# A helical minibinder against the tail terminator

The minibinder covered a surface of the tail terminator protein made of strands, the loops around them and the end of a helix. Hydrophobic side chains and exposed backbone groups lay across this surface, with acidic residues at one edge.

Target sequence: MTLNKRIIEALESLGLPVVPWMDTQQYERCLIFNYSALPTGHADDTPAFELYLVQVHYICPSGYNSLTERKAVKRALFQAGFSWPEETPANDSAQKNRGNKQHYVFECQWLEGTDDGADEC

Starting binder sequence: SDEAEAESARAFAKFILQQVMRAKRNGPFNRQIVRYVEHAIDVFRRAFKNASPEARRVIEAYERIFEAMLAAAEKGTLTIEKLREYMREVQ

The two are predicted to dock like this:
């Protein structure tokens, strides 16, 4: 199973659009995710495991009571086997926009064995 | 080399303990911690299945720590203090 599919499947129970990398549809309430490989510090060219940093962006209207959904995002990611997410409000929710959206970033990691993705061409 | 394999296993063990401590500080997530540790054990065993005999001894010590942590999480008896003890053993 690919990391894209793992993230989508973890979050789909929340009933929000889940989109990779950027929201081109301009949804009012949505989850947008990205990920990148982190170095694991191995000298050889075949690392024993890989670590991915995953970021999930949660967007909702400024008047929306987001607390329950924000807790649900963290629980859903952790239940799917990601590390417990760190939640941070994004700068544009506080300063750059004229205040009609909330924006939170959830950061967590995915541990992957070097052969986990080999079956998923 | 034996040193590289042991260092990689140590980095893995340290990372898992740190993530479990973060989860434990954020609430009573015993079932989720069990699932996370089960995943970590699976990845760890596959990653180090072909380790040299010298590195194998260190790897087996870390596997025992993960199994003890899993058992404590399953029983609901895993504490931050116990996790600190495991971290000292990994150091």
């Amino acid at each position: 199973m690919t990391l894209n599919k793992r993230i989508i499947e973890a979050l789909e129970s929340l009933g929000l659009p889940v989109v990779p990398w950027m929201d081109t549809q301009q949804y009012e309430r949505c989850l947008i995710f990205n990920y990148s490989a982190l170095p694991t510090g191995h000298a050889d060219d075949t690392p024993a495991f890989e670590l991915y940093l995953v970021q999930v962006h949660y967007i909702c209207p400024s008047g929306y009571n987001s607390l329950t959904e924000r807790k649900a995002v963290k629980r859903a990611l952790f239940q799917a086997g990601f590390s417990w997410p760190e939640e941070t409000p994004a700068n544009d929710s506080a300063q750059k926009n004229r205040g009609n959206k909330q924006h939170y970033v959830f950061e967590c990691q995915w541990l992957e064995g070097t052969d986990d993705g080999a079956d998923e061409c | 080399s034996d040193e590289a394999e042991a260092e990689s296993a140590r980095a893995f063990a340290k990372f898992i303990l740190q993530q479990v401590m973060r989860a434990k500080r954020n609430g009573p997530f015993n079932r989720q911690i069990v699932r996370y540790v089960e995943h970590a054990i699976d990845v760890f065993r596959r990653a180090f299945k072909n380790a040299s005999p010298e590195a194998r001894r260190v790897i087996e010590a870390y596997e025992r720590i993960f199994e003890a942590m899993l058992a404590a999480a399953e029983k609901g008896t895993l504490t931050i203090e116990k996790l600190r003890e495991y971290m000292r053993e990994v150091q």

The complexes described here were modelled, and the binding outcomes were predicted from them rather than measured. Each candidate carried a single mutation and was compared with the parent, the best design up to that point.

## The first two helices and their loops

The first candidate carried N50K, in a binder loop where Asn50 made no steady contact with the target. Against the parent, N50K likely lost on binding. The variant could not be placed on the target with confidence. The contacts did not explain this, though a loop residue can help shape a binder without touching its partner. The starting design remained the parent.

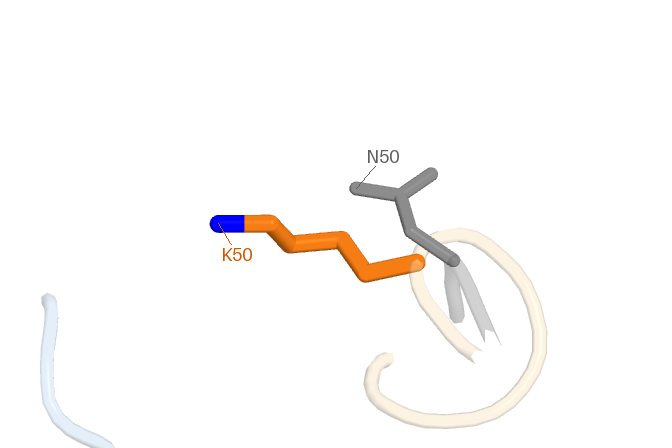
N50K laid onto the parent's pose, with the old side chain gray and the new one orange; target residues, blue in the close-ups, are too distant to be drawn here. These views use one predicted model apiece and draw its polar contacts as dashes; the text counts only contacts that most of the models share.

Y36L replaced a tyrosine in the binder's second helix that rested against the target's Phe78, Phe82 and Ser83. The variant was predicted to perform worse than the parent and was set aside. No reliable binding arrangement emerged. Leucine is hydrophobic but lacks a broad, flat ring, and it probably covered too little of this patch.

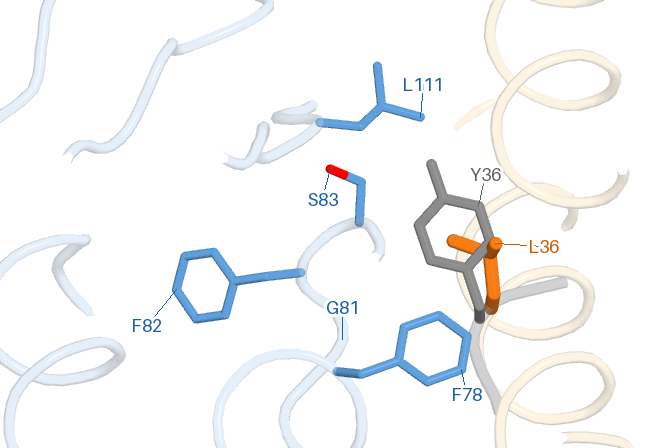
Y36L with the target's Phe78, Gly81, Phe82, Ser83 and Leu111.

Farther along that helix, A47L enlarged a residue that sat against the target's Ala48. In the model, this variant engaged the target less strongly than the parent did, and its position was uncertain. Two alanines in contact imply a close approach of the backbones, which may have left no room for leucine. Alanine was retained.

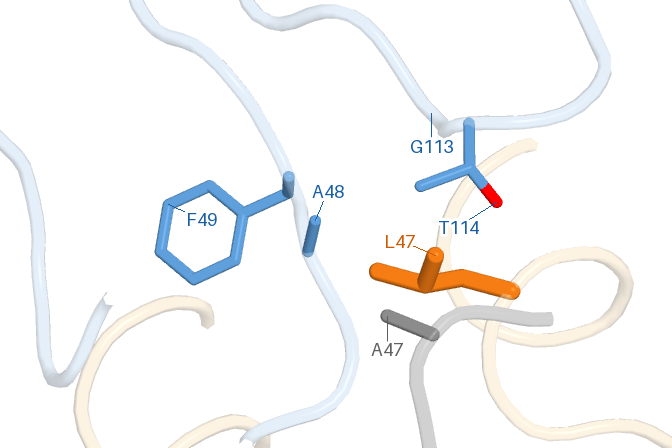
A47L with the target's Ala48, Phe49, Gly113 and Thr114.

N26L changed an asparagine at the end of the binder's first helix, where it lay against the target's Trp84. With N26L, the predicted hold on the target loosened, and the mutation was dropped. The model offered no trustworthy complex to inspect. Leucine might seem a natural partner for tryptophan, but asparagine often stabilizes helix ends through local hydrogen bonds, and such a role may have been lost.

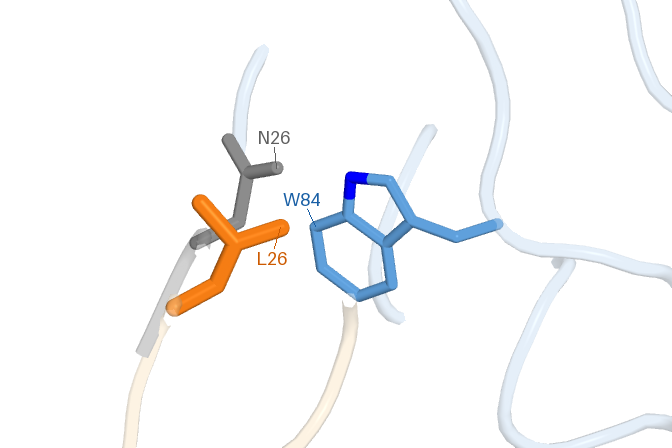
N26L beside the target's Trp84.

F12L exchanged an aromatic residue in the binder's first helix that touched the target's Phe49 and Leu111. For this variant, binding was expected to be stronger than the parent's. Leu12 kept both partners. Elsewhere, the binder's Val43 gained contact with the target's Leu111, while the binder's Arg46 lost its salt bridge to the target's Asp115. The smaller side chain may have let both helices settle more closely around the target's leucine. F12L became part of the parent.

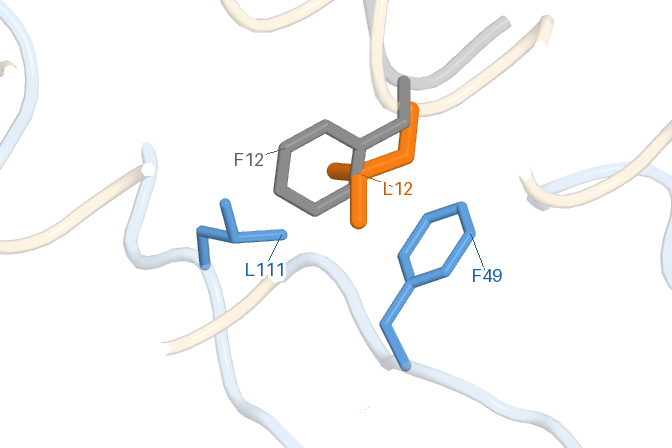
F12L with the target's Phe49 and Leu111.

## The inner face of the second helix

R35Q removed the charge from a binder arginine that only grazed the target's Gln79. Once it was introduced, the design became a weaker binder in the prediction. Gln35 brushed the same residue just as lightly, so the contacts gave no clear reason. Arginine's length or charge may have mattered, and it stayed.

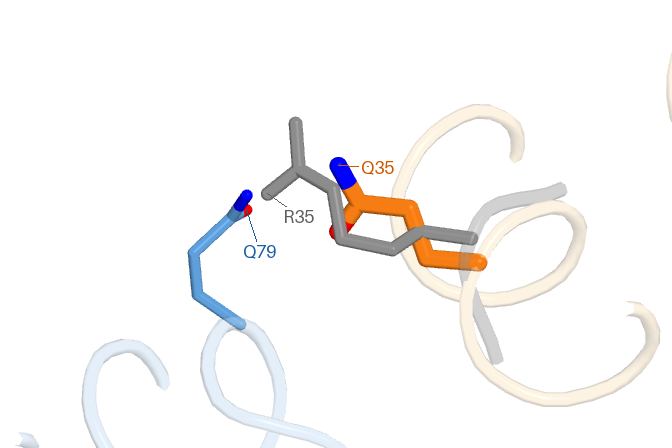
R35Q beside the target's Gln79.

H39K replaced a binder histidine that leaned on the target's Trp110. Against the parent, H39K likely won on binding. Lys39 preserved that contact and formed hydrogen bonds to the target's backbone at Gly81 and Leu111. Lysine seemed suited to this site because its hydrocarbon stem can lie along a ring while its amino group reaches backbone carbonyl oxygens. The mutation was carried forward alongside F12L.

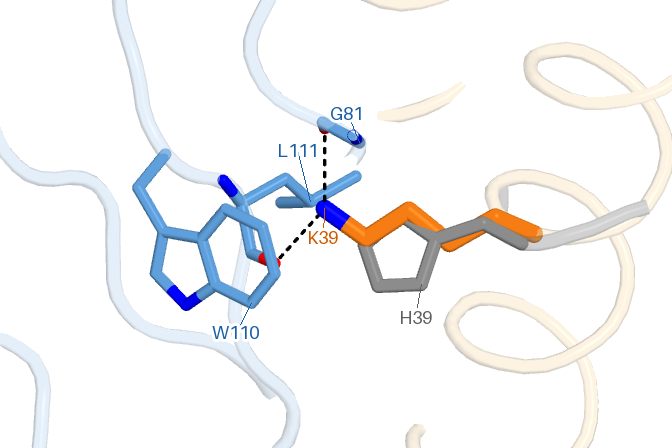
H39K with the target's Gly81, Trp110 and Leu111.

V43L lengthened the binder side chain one turn away, which touched the target's Leu111. The variant was computed to perform worse than the parent. Leu43 reached the target's Glu112 as well as Leu111, but the binder's Lys39 lost its hydrogen bond to the Leu111 backbone. The added bulk plausibly disturbed its neighbour, trading a well-placed bond for a less useful contact. Valine was kept.

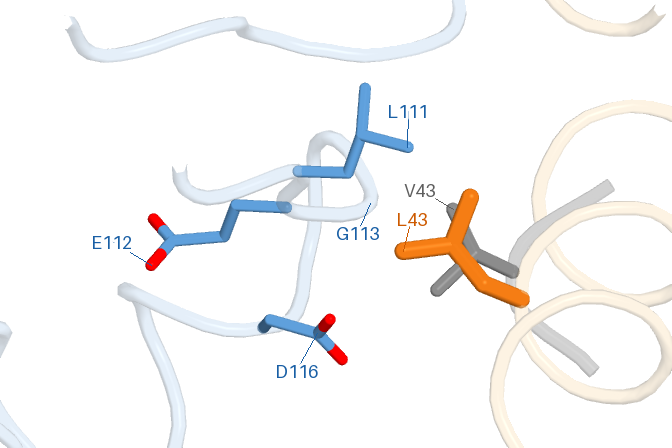
V43L with the target's Leu111, Glu112, Gly113 and Asp116.

K39A cut back the binder lysine that bonded to the target's Gly81 and Leu111 and lay along Trp110. This variant was predicted to engage the target far less strongly than the parent did, and it found no dependable docking position. A methyl group can neither donate hydrogen bonds nor cover much of a tryptophan. Histidine, lysine and alanine together suggested that the site needed both reach and a polar tip, so lysine remained.

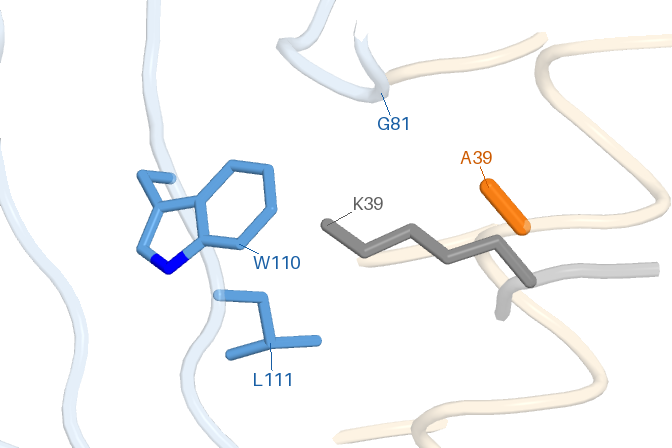
K39A with the target's Gly81, Trp110 and Leu111.

## The flanks of the interface

E7R reversed a charge early in the binder's first helix, where Glu7 had no lasting contact with the target. With E7R, the modelled hold on the target was essentially unchanged. Arg7 found no steady partner either, which probably explained why its charge mattered so little. The parent kept its glutamate.

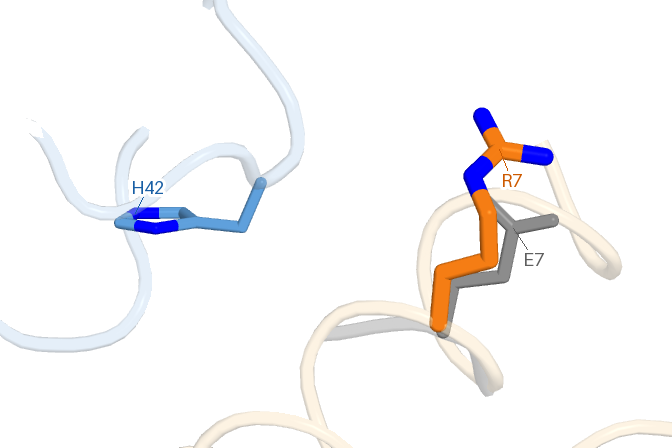
E7R near the target's His42.

A23P altered a first-helix alanine of the binder that nestled against the target's Phe78. Binding was expected to be much weaker than the parent's, and the mutation was discarded. The model could not settle on a convincing complex. Proline lacks the backbone hydrogen that a helix uses for bonding, so it probably distorted the segment facing the target's Phe78 and Trp84.

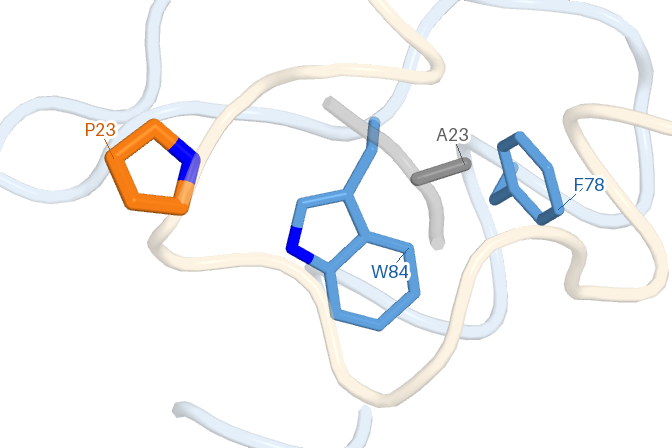
A23P laid onto the parent's pose, with the target's Phe78 and Trp84.

F48Y added a hydroxyl to the binder's Phe48, which met the target's Ala48 at the end of the second helix. Once F48Y was introduced, the design became a far weaker binder by prediction, with no well-defined placement on the target. One possible reason is that the hydroxyl fell in a tight, nonpolar space with no hydrogen-bonding partner. Phenylalanine stayed in place.

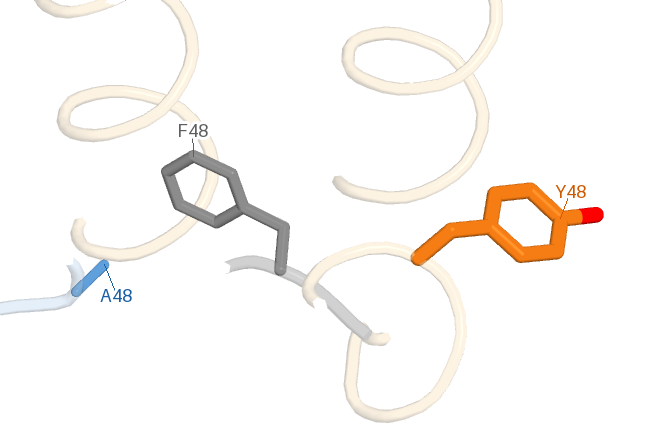
F48Y laid onto the parent's pose, with the target's Ala48.

R35V returned to the binder's Arg35, which in the current parent lay against the target's Gln79 and hydrogen-bonded to its backbone. Against the parent, R35V likely lost on binding by a wide margin. Val35 made only glancing contact with that glutamine. In the binder's nearby loop, Pro28 lost the target's Phe78 and Trp84, while Phe29 gained contact with Trp84. As with R35Q, giving up a long, charged side chain appeared costly, and valine's poor fit to helices may have added to the cost. Arginine was again retained.

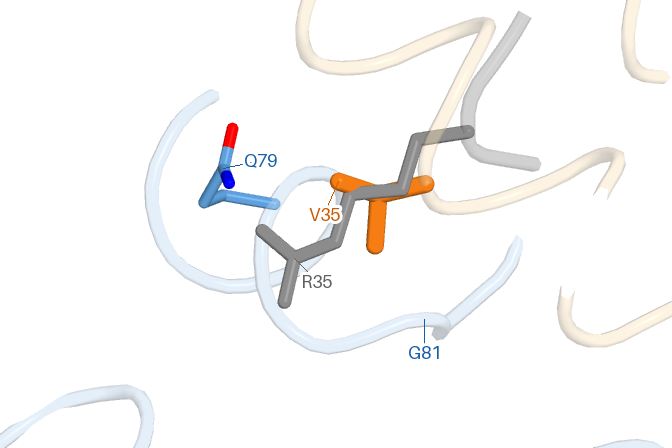
R35V with the target's Gln79 and Gly81.

## The start of the first helix and the aromatic contacts

A4G removed a methyl group near the binder's amino terminus, where Ala4 had no consistent contact with the target. The variant was predicted to perform better than the parent. Gly4 formed no steady contact either, so the interface did not account for the gain. A4G joined F12L and H39K in the parent.

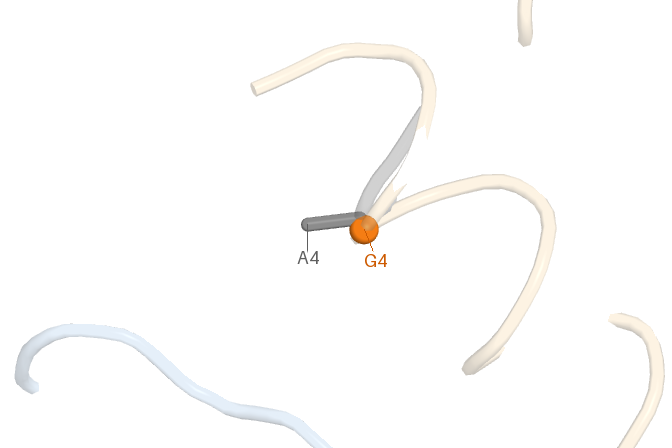
A4G, with no target residue close enough to be drawn.

A11W placed a large ring in the binder's first helix, at an alanine that likewise lacked a steady target partner. In the model, this variant engaged the target more strongly than the parent did. Trp11 packed against the target's Thr40, Phe49 and Leu51 and hydrogen-bonded to the Thr40 backbone. Tryptophan apparently reached a surface that alanine could not, offering both a nonpolar face and a hydrogen-bond donor. The binder's Arg22 lost a hydrogen bond to the target's Ser83, but the gain evidently outweighed this, and A11W was adopted.

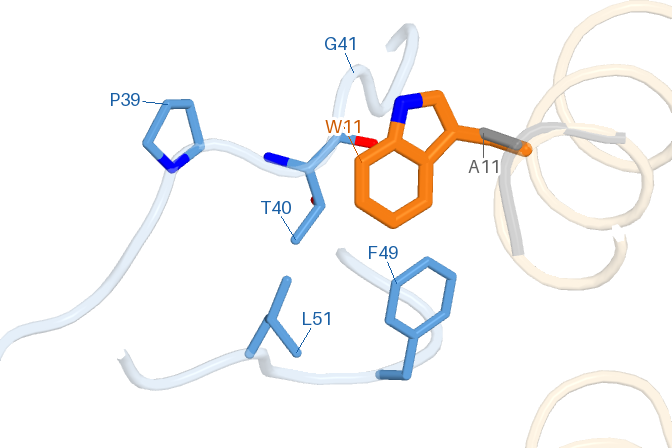
A11W with the target's Pro39, Thr40, Gly41, Phe49 and Leu51.

Y36W enlarged the binder's Tyr36, which by then touched the target's Phe78, Gly81, Phe82 and Ser83. With Y36W, the predicted hold on the target was about the same. Trp36 gave up the contact with Phe82, kept the others and added a hydrogen bond to the Gly81 backbone, changes that may have cancelled. Taken with Y36L, this suggested that the site preferred a broad aromatic ring and accepted either of these two. Tyrosine was kept.

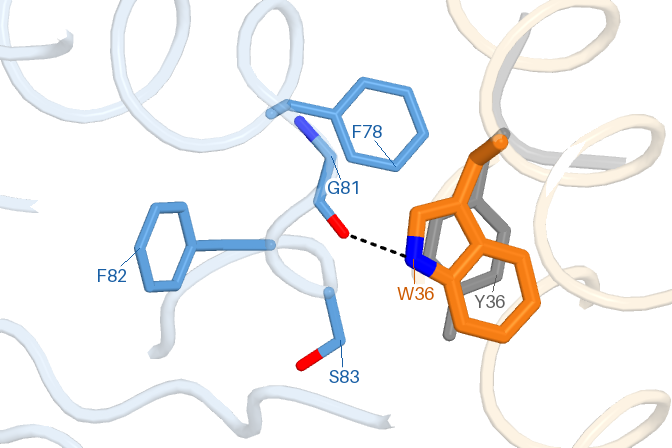
Y36W with the target's Phe78, Gly81, Phe82 and Ser83.

## The complex as a whole

The best design combined A4G, A11W, F12L and H39K. It was predicted to bind far better than the starting design, and its interface was modelled with confidence.

Final binder sequence: SDEGEAESARWLAKFILQQVMRAKRNGPFNRQIVRYVEKAIDVFRRAFKNASPEARRVIEAYERIFEAMLAAAEKGTLTIEKLREYMREVQ

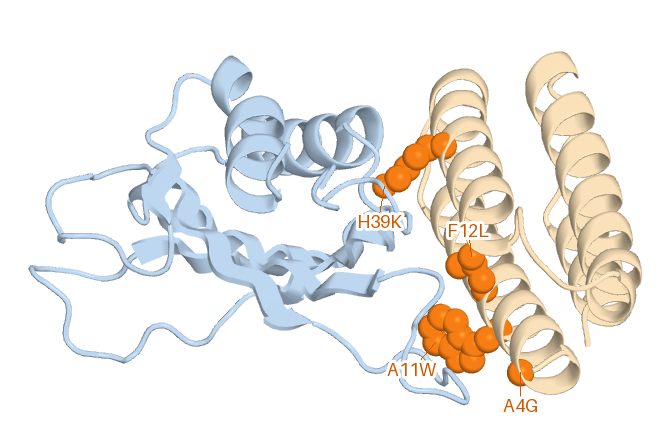
The final complex, with the target pale blue, the binder pale orange and the side chains that differ from the start shown as orange spheres.

## What the target asked of a binder

Around the target's Thr40, Phe49, Leu51 and Leu111, the predictions favored hydrophobic side chains matched to the available space: tryptophan at binder position 11, leucine at 12 and valine at 43. Near the target's Ala48, they favored a small alanine at binder position 47 and phenylalanine over tyrosine at 48.

On the patch around the target's Phe78 and Trp84, they favored a large aromatic residue at binder position 36, with alanine at 23 and asparagine at 26. Long, positively charged side chains suited the target's exposed backbone, with the binder's Lys39 bonding to Gly81 and Leu111 and its Arg35 lying beside Gln79. Glycine at binder position 4 was also favored, for no evident reason.

The predictions argued against shortening binder residues 35, 36 or 39, adding bulk at 43 or 47, putting proline within the first helix, and replacing the asparagines at 26 and 50 with leucine and lysine, respectively.